Side-chain changes in a minibinder against a deazaflavin-dependent oxidoreductase

The starting design was a 64-residue minibinder that laid three helices against a largely helical, hydrophobic face of its target, a nitroreductase family deazaflavin-dependent oxidoreductase from unclassified Gammaproteobacteria. All structures and binding outcomes here were computed, and none was tested by experiment.

Target sequence, possibly one domain of the protein: MSDFKSRRSDFIIFAHCLYLICGASNIKLITSIDMYPWRKPELFKPLIKSLNRFHIWIYEKYDGRFIGQYNGLPFCLMKVRGRKTGNIITIALLTIPHGDDYILVASQGGAKTNPLWYYNLKENPEIEMQVFSDTFKMRTKELSSDEKNELWPSIIEAYPGYENYQKVTNRNIPVFICKRI

Starting binder: DYLFEFFEMLKEDPEFAKEFKKFLKKVKKVFRAIENSKLSKEDKEEIKAAVLTAIFFFLFGSKT

Folding the sequences together gives this model.
Amino acid sequence: MSDFKSRRSDFIIFAHCLYLICGASNIKLITSIDMYPWRKPELFKPLIKSLNRFHIWIYEKYDGRFIGQYNGLPFCLMKVRGRKTGNIITIALLTIPHGDDYILVASQGGAKTNPLWYYNLKENPEIEMQVFSDTFKMRTKELSSDEKNELWPSIIEAYPGYENYQKVTNRNIPVFICKRI
Amino acid sequence: DYLFEFFEMLKEDPEFAKEFKKFLKKVKKVFRAIENSKLSKEDKEEIKAAVLTAIFFFLFGSKT
Repeated sequence: MSDFKSRRSDFIIFAHCLYLICGASNIKLITSIDMYPWRKPELFKPLIKSLNRFHIWIYEKYDGRFIGQYNGLPFCLMKVRGRKTGNIITIALLTIPHGDDYILVASQGGAKTNPLWYYNLKENPEIEMQVFSDTFKMRTKELSSDEKNELWPSIIEAYPGYENYQKVTNRNIPVFICKRI
Repeated sequence: DYLFEFFEMLKEDPEFAKEFKKFLKKVKKVFRAIENSKLSKEDKEEIKAAVLTAIFFFLFGSKT
């Protein structure tokens, strides 16, 4: 039974990653194939990892000309120090511009746990962020509940999918503001 | 224009082609695993189509 919940969680994460990339209409198609992830869930994780590596490489090399946005929101590359290894980790994320600042949402598609980069930011809040051809040094801050509540309506207006992600998880989805330093 | 530019980079930039080929090798592994599964022929084709659709919109979906 724990294996069933684990494999179902992996499928939900996979489907939400594809939903973020492919839009809402593709989730129905993907959910029609839910039997396969139960048999070989480990195969989809390597594919997602390979997609992420290719995305980071092409974005960095070509200044976001390829796979640079989704639904009008820019992708960014965030370089953060890993809390366990001390090595710099690069992550491709959607971001919401907010004046001269950038907002990051740790939704992980509504998963029950925070993404690993959340913990890295909490430990090492000074990052480098590339947005298209621009590269900034930034300091990140997790918003308080009051700060998040103030910004949440504008965040949802920019990307309505985050409202659905918050509905499907019991965790309070963390939000970070990234300010230039 | 975006799709054309993507395929021109595959032709003109060997490093672009090499990195894309690495990704395609992983796709091929997933397809072989689907083919070797005990799923029905219909389910195999639907899963492969879903994977290709997801990859297509990942690469090009920001323009559609």

The binder's first helix covered target F66 and formed a salt bridge from E5 to target R65. Its second helix ran along target L47, S50, F54 and W57, with E15 pairing with target K61. From the third helix, F58 and L59 reached target I67. Each round was compared with the reference, the best design up to that point.

Round 1 introduced Y2K/F16L/I47L/F58Y, and predicted binding was stronger. In a shifted pose, binder Y58 kept the phenylalanine's contacts with target L51, H55 and I67 and added a hydrogen bond to H55. K2 gave up the tyrosine's packing on target F66 and hydrogen-bonded to the backbone of R65 instead of I67. L16 retained target W57 and I58 but exchanged Y62 and F66 for F54, while binder L47 moved from target Y36 to P37 and F44. The gain could not be assigned to one change, and all four entered the reference.

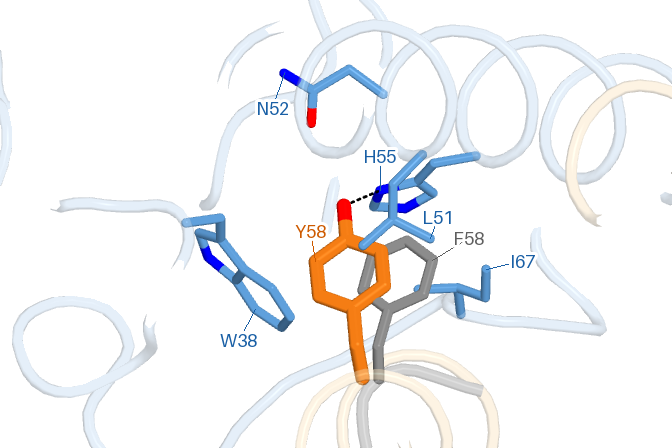
F58Y near target L51, H55 and I67, with the old binder overlaid on the new pose; in close-ups the old side chain is gray, the new one orange and the target's residues blue. Dashes in these pictures mark polar contacts in a single prediction; the description keeps to bonds found in a majority of the models.

Round 2 tested Y58N, which was far inferior by the score. No reliable binding mode was found. Asparagine can form hydrogen bonds, but is probably too short and polar to replace a ring lying against target L51, H55 and I67.

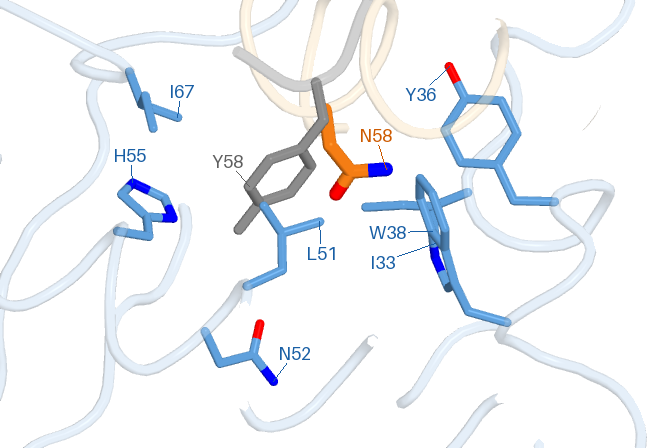
Y58N overlaid on the earlier design's pose, near target L51, H55 and I67.

In round 3, V30K/A49L/L52Y/Y58R produced a large predicted loss. The binder could not be placed with confidence. Its V30 had lain against target F44 and L47, and A49 and L52 had been near target F11. Positive charges at the largely nonpolar sites of V30 and Y58 were plausible causes, though neither was isolated.

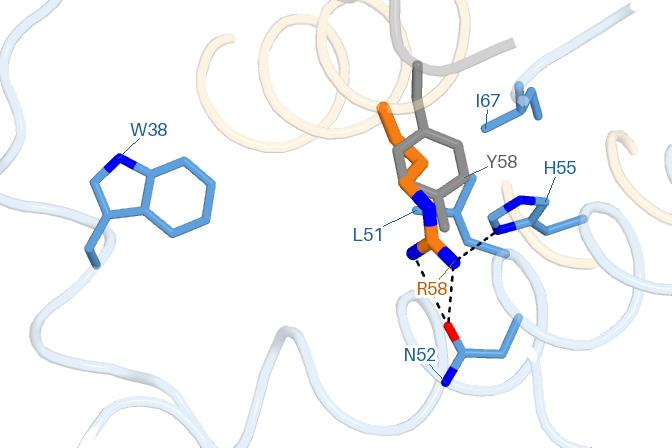
Y58R with target L51, H55 and I67.

V30R alone, in round 4, also underperformed badly in silico. The pose was again uncertain. Together with the lysine variant, this suggested that target F44 and L47 suit a compact hydrophobic partner better than a long, charged one.

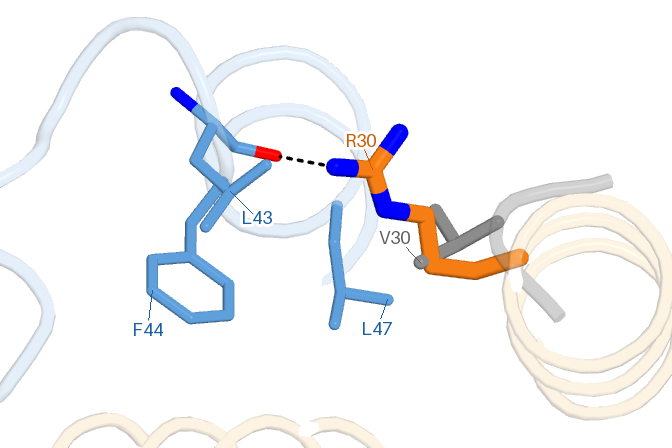
V30R with target L43, F44 and L47.

With E19L in round 5, the modelled interaction became much weaker. The glutamate in the binder's second helix had touched target F54 and W57, whereas leucine touched only W57. The binder shifted, gaining some contacts but losing others, including the salt bridge from E15 to target K61. Added hydrophobicity beside these aromatic rings apparently did not make up for the rearrangement.

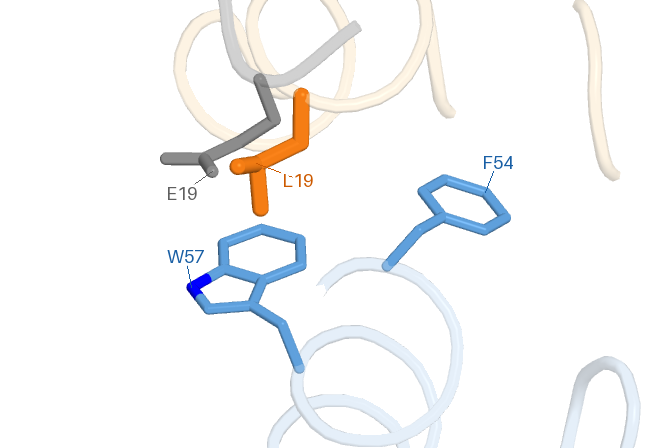
E19L with target F54 and W57.

Round 6 brought F57K and a predicted gain. The phenylalanine in the binder's third helix had rested on target Y70, while lysine met target F11 in an adjusted pose. Binder K26 gained target L47, and binder L47 lost target F44. These exchanges did not clearly explain the result. F57K was carried into the reference.

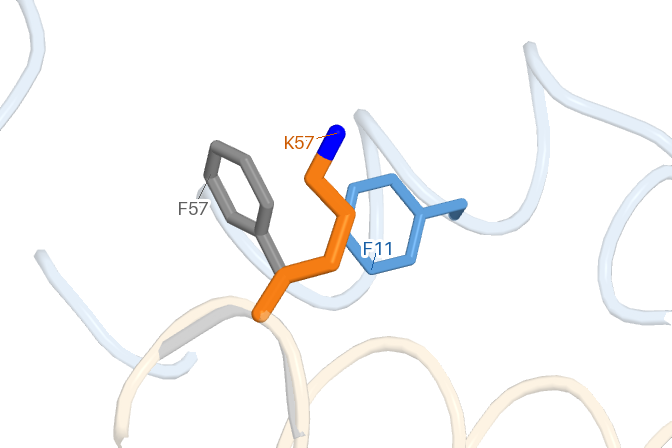
F57K near target F11, with the old binder overlaid on the new pose.

The round 7 variant, E5D/A49L/S62V/T64V, had much weaker predicted binding. Binder D5 preserved the salt bridge to target R65 but no longer packed on F66. In the binder's terminal loop, V62 lost the serine's hydrogen bond to the target Q69 backbone and only grazed Y70. L49 and V64 found target I21 and I30, respectively, as the pose moved. The individual effects were unresolved.

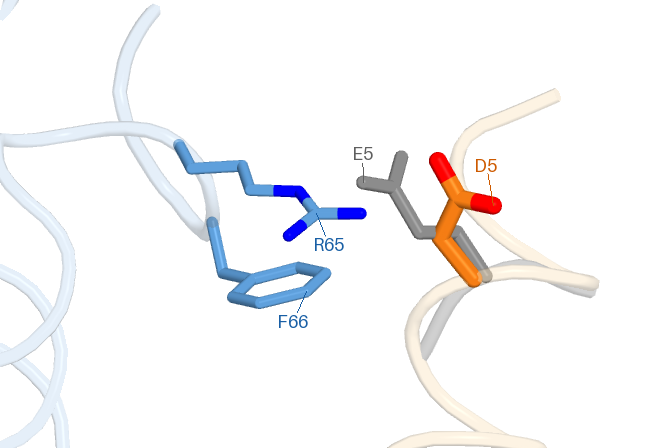
E5D near target R65 and F66, with the old binder overlaid on the new pose.

Round 8 made the reversion Y58F, and the predicted loss was large. The ring still contacted target L51, H55 and I67, but the hydrogen bond to H55 disappeared and the pose shifted. Since only a hydroxyl had been removed, that bond was probably important, and may have contributed to the gain in round 1.

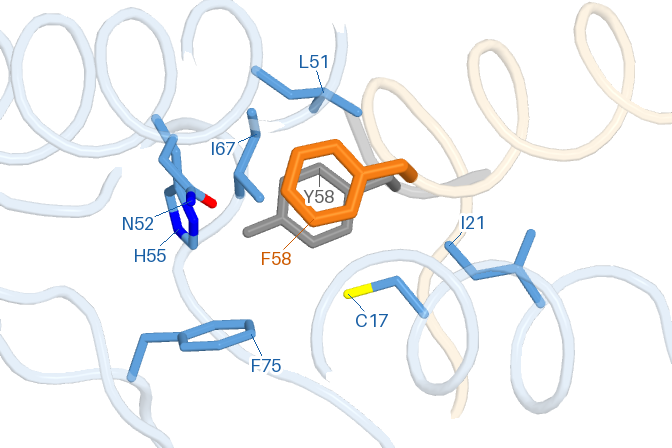
Y58F with target L51, H55, I67 and F75.

E46D, in round 9, left predicted binding essentially unchanged. Neither acid made a persistent target contact from this position in the binder's third helix, which may explain the tolerance. The reference was retained.

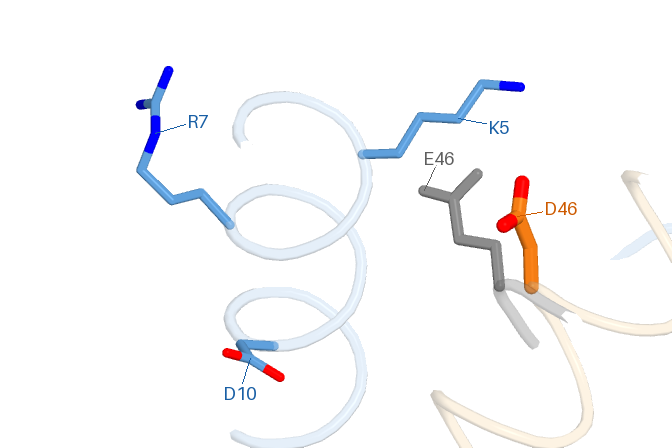
E46D with target K5, R7 and D10.

In round 10, F20K proved far inferior by the score. The phenylalanine in the binder's second helix had packed against target F54, and the lysine variant had no dependable pose. A charge probably disrupted this hydrophobic contact or the binder's own helix packing.

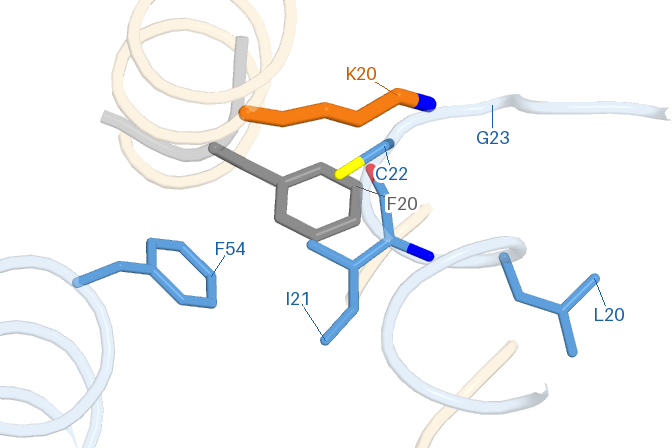
F20K with target I21, C22 and F54.

Round 11 tested L59M, which outperformed the reference in silico. Methionine kept the leucine's contact with target I67 and lost the one with F54, while neighboring binder Y58 gained target F75. The flexible, unbranched side chain may have let the third helix settle more favorably. This design became the reference.

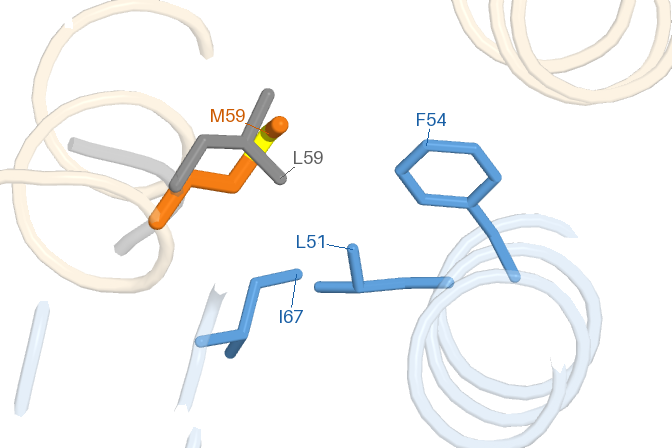
L59M with target L51, F54 and I67.

G61D in round 12 made no appreciable difference to the score. Aspartate in the binder's terminal loop touched target Y70, where glycine had made no lasting contact. The extra contact brought no evident benefit, and the change was not kept.

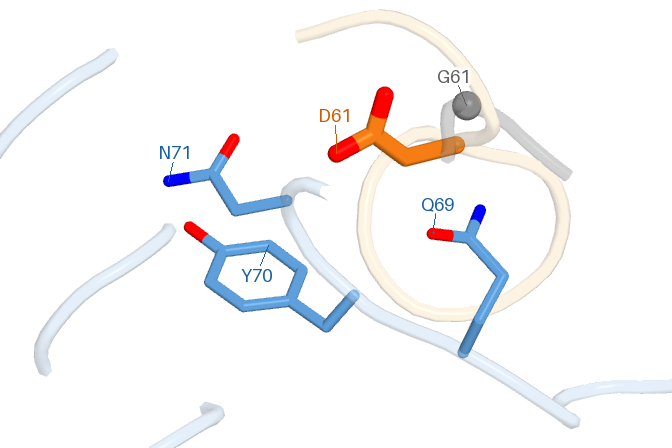
G61D with target Q69, Y70 and N71.

Round 13 combined D13H/E15S/K26E/K57G, and the modelled interaction weakened sharply. Binder D13 and E15 had both formed salt bridges with target K61. Both bridges vanished, although H13 still hydrogen-bonded to target Y62. E26 traded target S50 for P46, and G57, like the lysine, was barely in contact. Binder K2 and E5 also lost their links to target R65. Removing the acids around K61 was a plausible but unisolated cause.

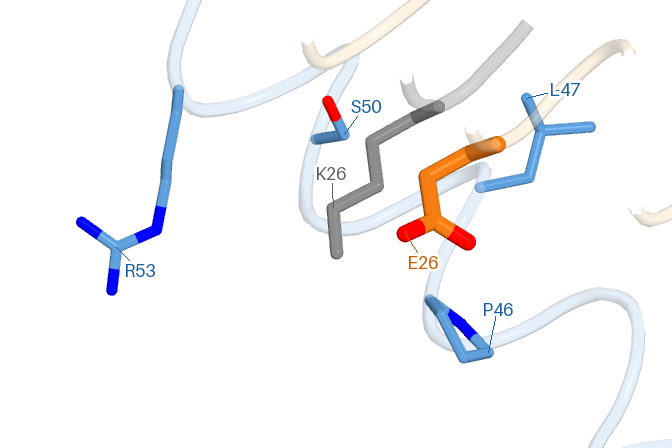
K26E with target P46, L47, S50 and R53.

For K2R/D13E/E19I/E46D in round 14, predicted binding was much weaker. Binder R2 lost the hydrogen bond to the target R65 backbone, and D46 lacked the contact that E46 now made with target L29. E13 kept its bonds to target K61 and Y62, and I19 still touched target F54 and W57. As with E19L, the pose shifted and the bridge from binder E15 to target K61 broke, though here the other changes could have been responsible.

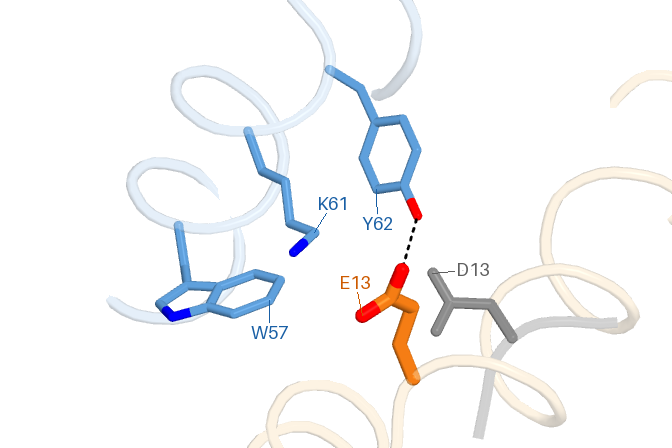
D13E with target W57, K61 and Y62.

Round 15, K2Q/F23Y/V30D/K57I, gave a large predicted loss. No credible pose emerged. V30D placed a charge against target L43, F44 and L47, and F23Y added a hydroxyl to a ring that had lain on target L47, S50 and L51. The earlier charged variants made V30D a likely contributor, without excluding the other changes.

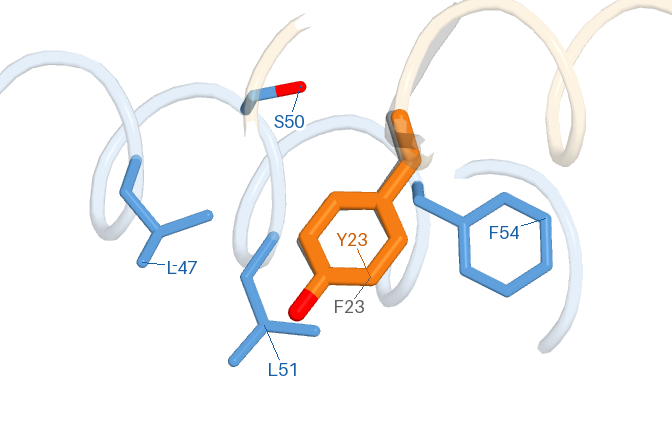
F23Y overlaid on the earlier design's pose, near target L47, S50, L51 and F54.

A54G, in round 16, performed about as well as the reference in silico. Neither residue consistently touched the target from the binder's third helix, although the pose moved and binder E46 lost target L29. The change was not adopted.

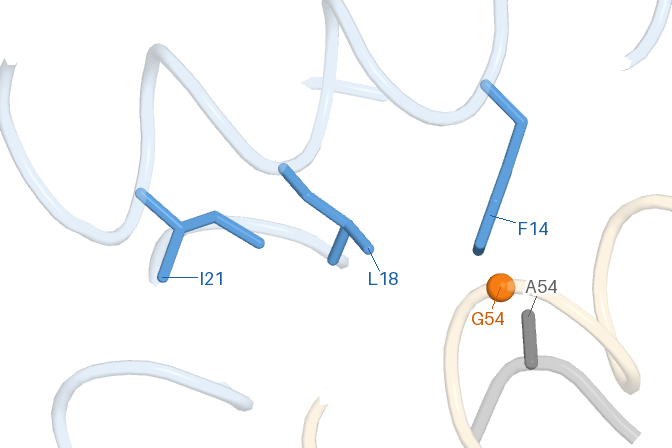
A54G with target F14, L18 and I21.

In round 17, F20L yielded no clear predicted gain or loss. Leucine maintained the packing on target F54, while binder Y58 lost target F75. Set beside F20K, this suggested that the position needed hydrophobicity more than an aromatic ring. The reference stood.

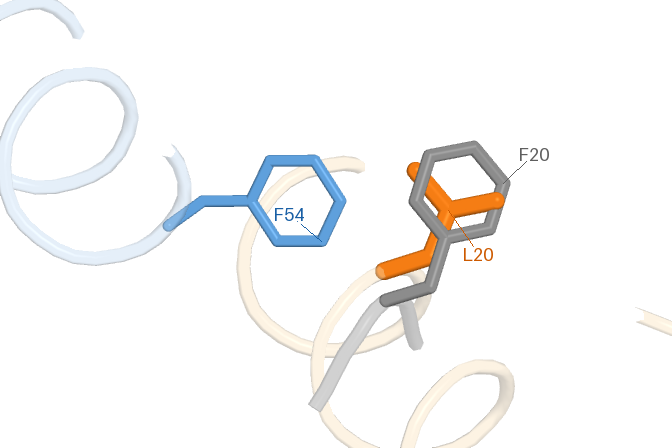
F20L with target F54.

The best design was therefore that of round 11, carrying Y2K/F16L/I47L/F57K/F58Y/L59M. It was far superior to the start by the score, and its interface was predicted with confidence.

Final binder: DKLFEFFEMLKEDPELAKEFKKFLKKVKKVFRAIENSKLSKEDKEELKAAVLTAIFKYMFGSKT

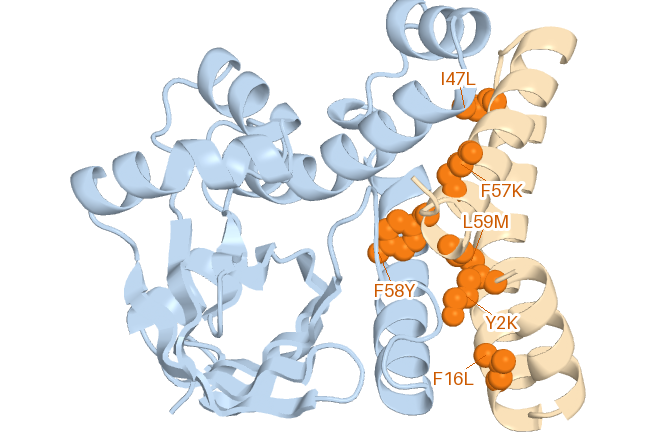
The whole final complex, with the target pale blue, the binder pale orange and side chains that differ from the start shown as orange spheres.

For this target, the predictions favored a hydrophobic contact surface with specific polar partners. Binder position 58 was best as tyrosine, packing on target L51 and I67 while hydrogen-bonding to H55. Methionine was preferred to leucine at 59, and lysine to phenylalanine at 57. Along the second helix, the models favored valine at 30 against target L43, F44 and L47, and phenylalanine or leucine at 20 against target F54. Binder F6, M9, L16 and F23 supplied further packing, though they were not tested individually.

The predictions also supported keeping binder E19 and, less directly, E5 opposite target R65 and D13 and E15 around target K61. Similar acids at 46, glycine at 54 and aspartate at 61 made little difference. The changes to avoid, by these predictions, were charges at binder positions 20 and 30, leucine at 19, and loss of either the ring or the hydroxyl at 58.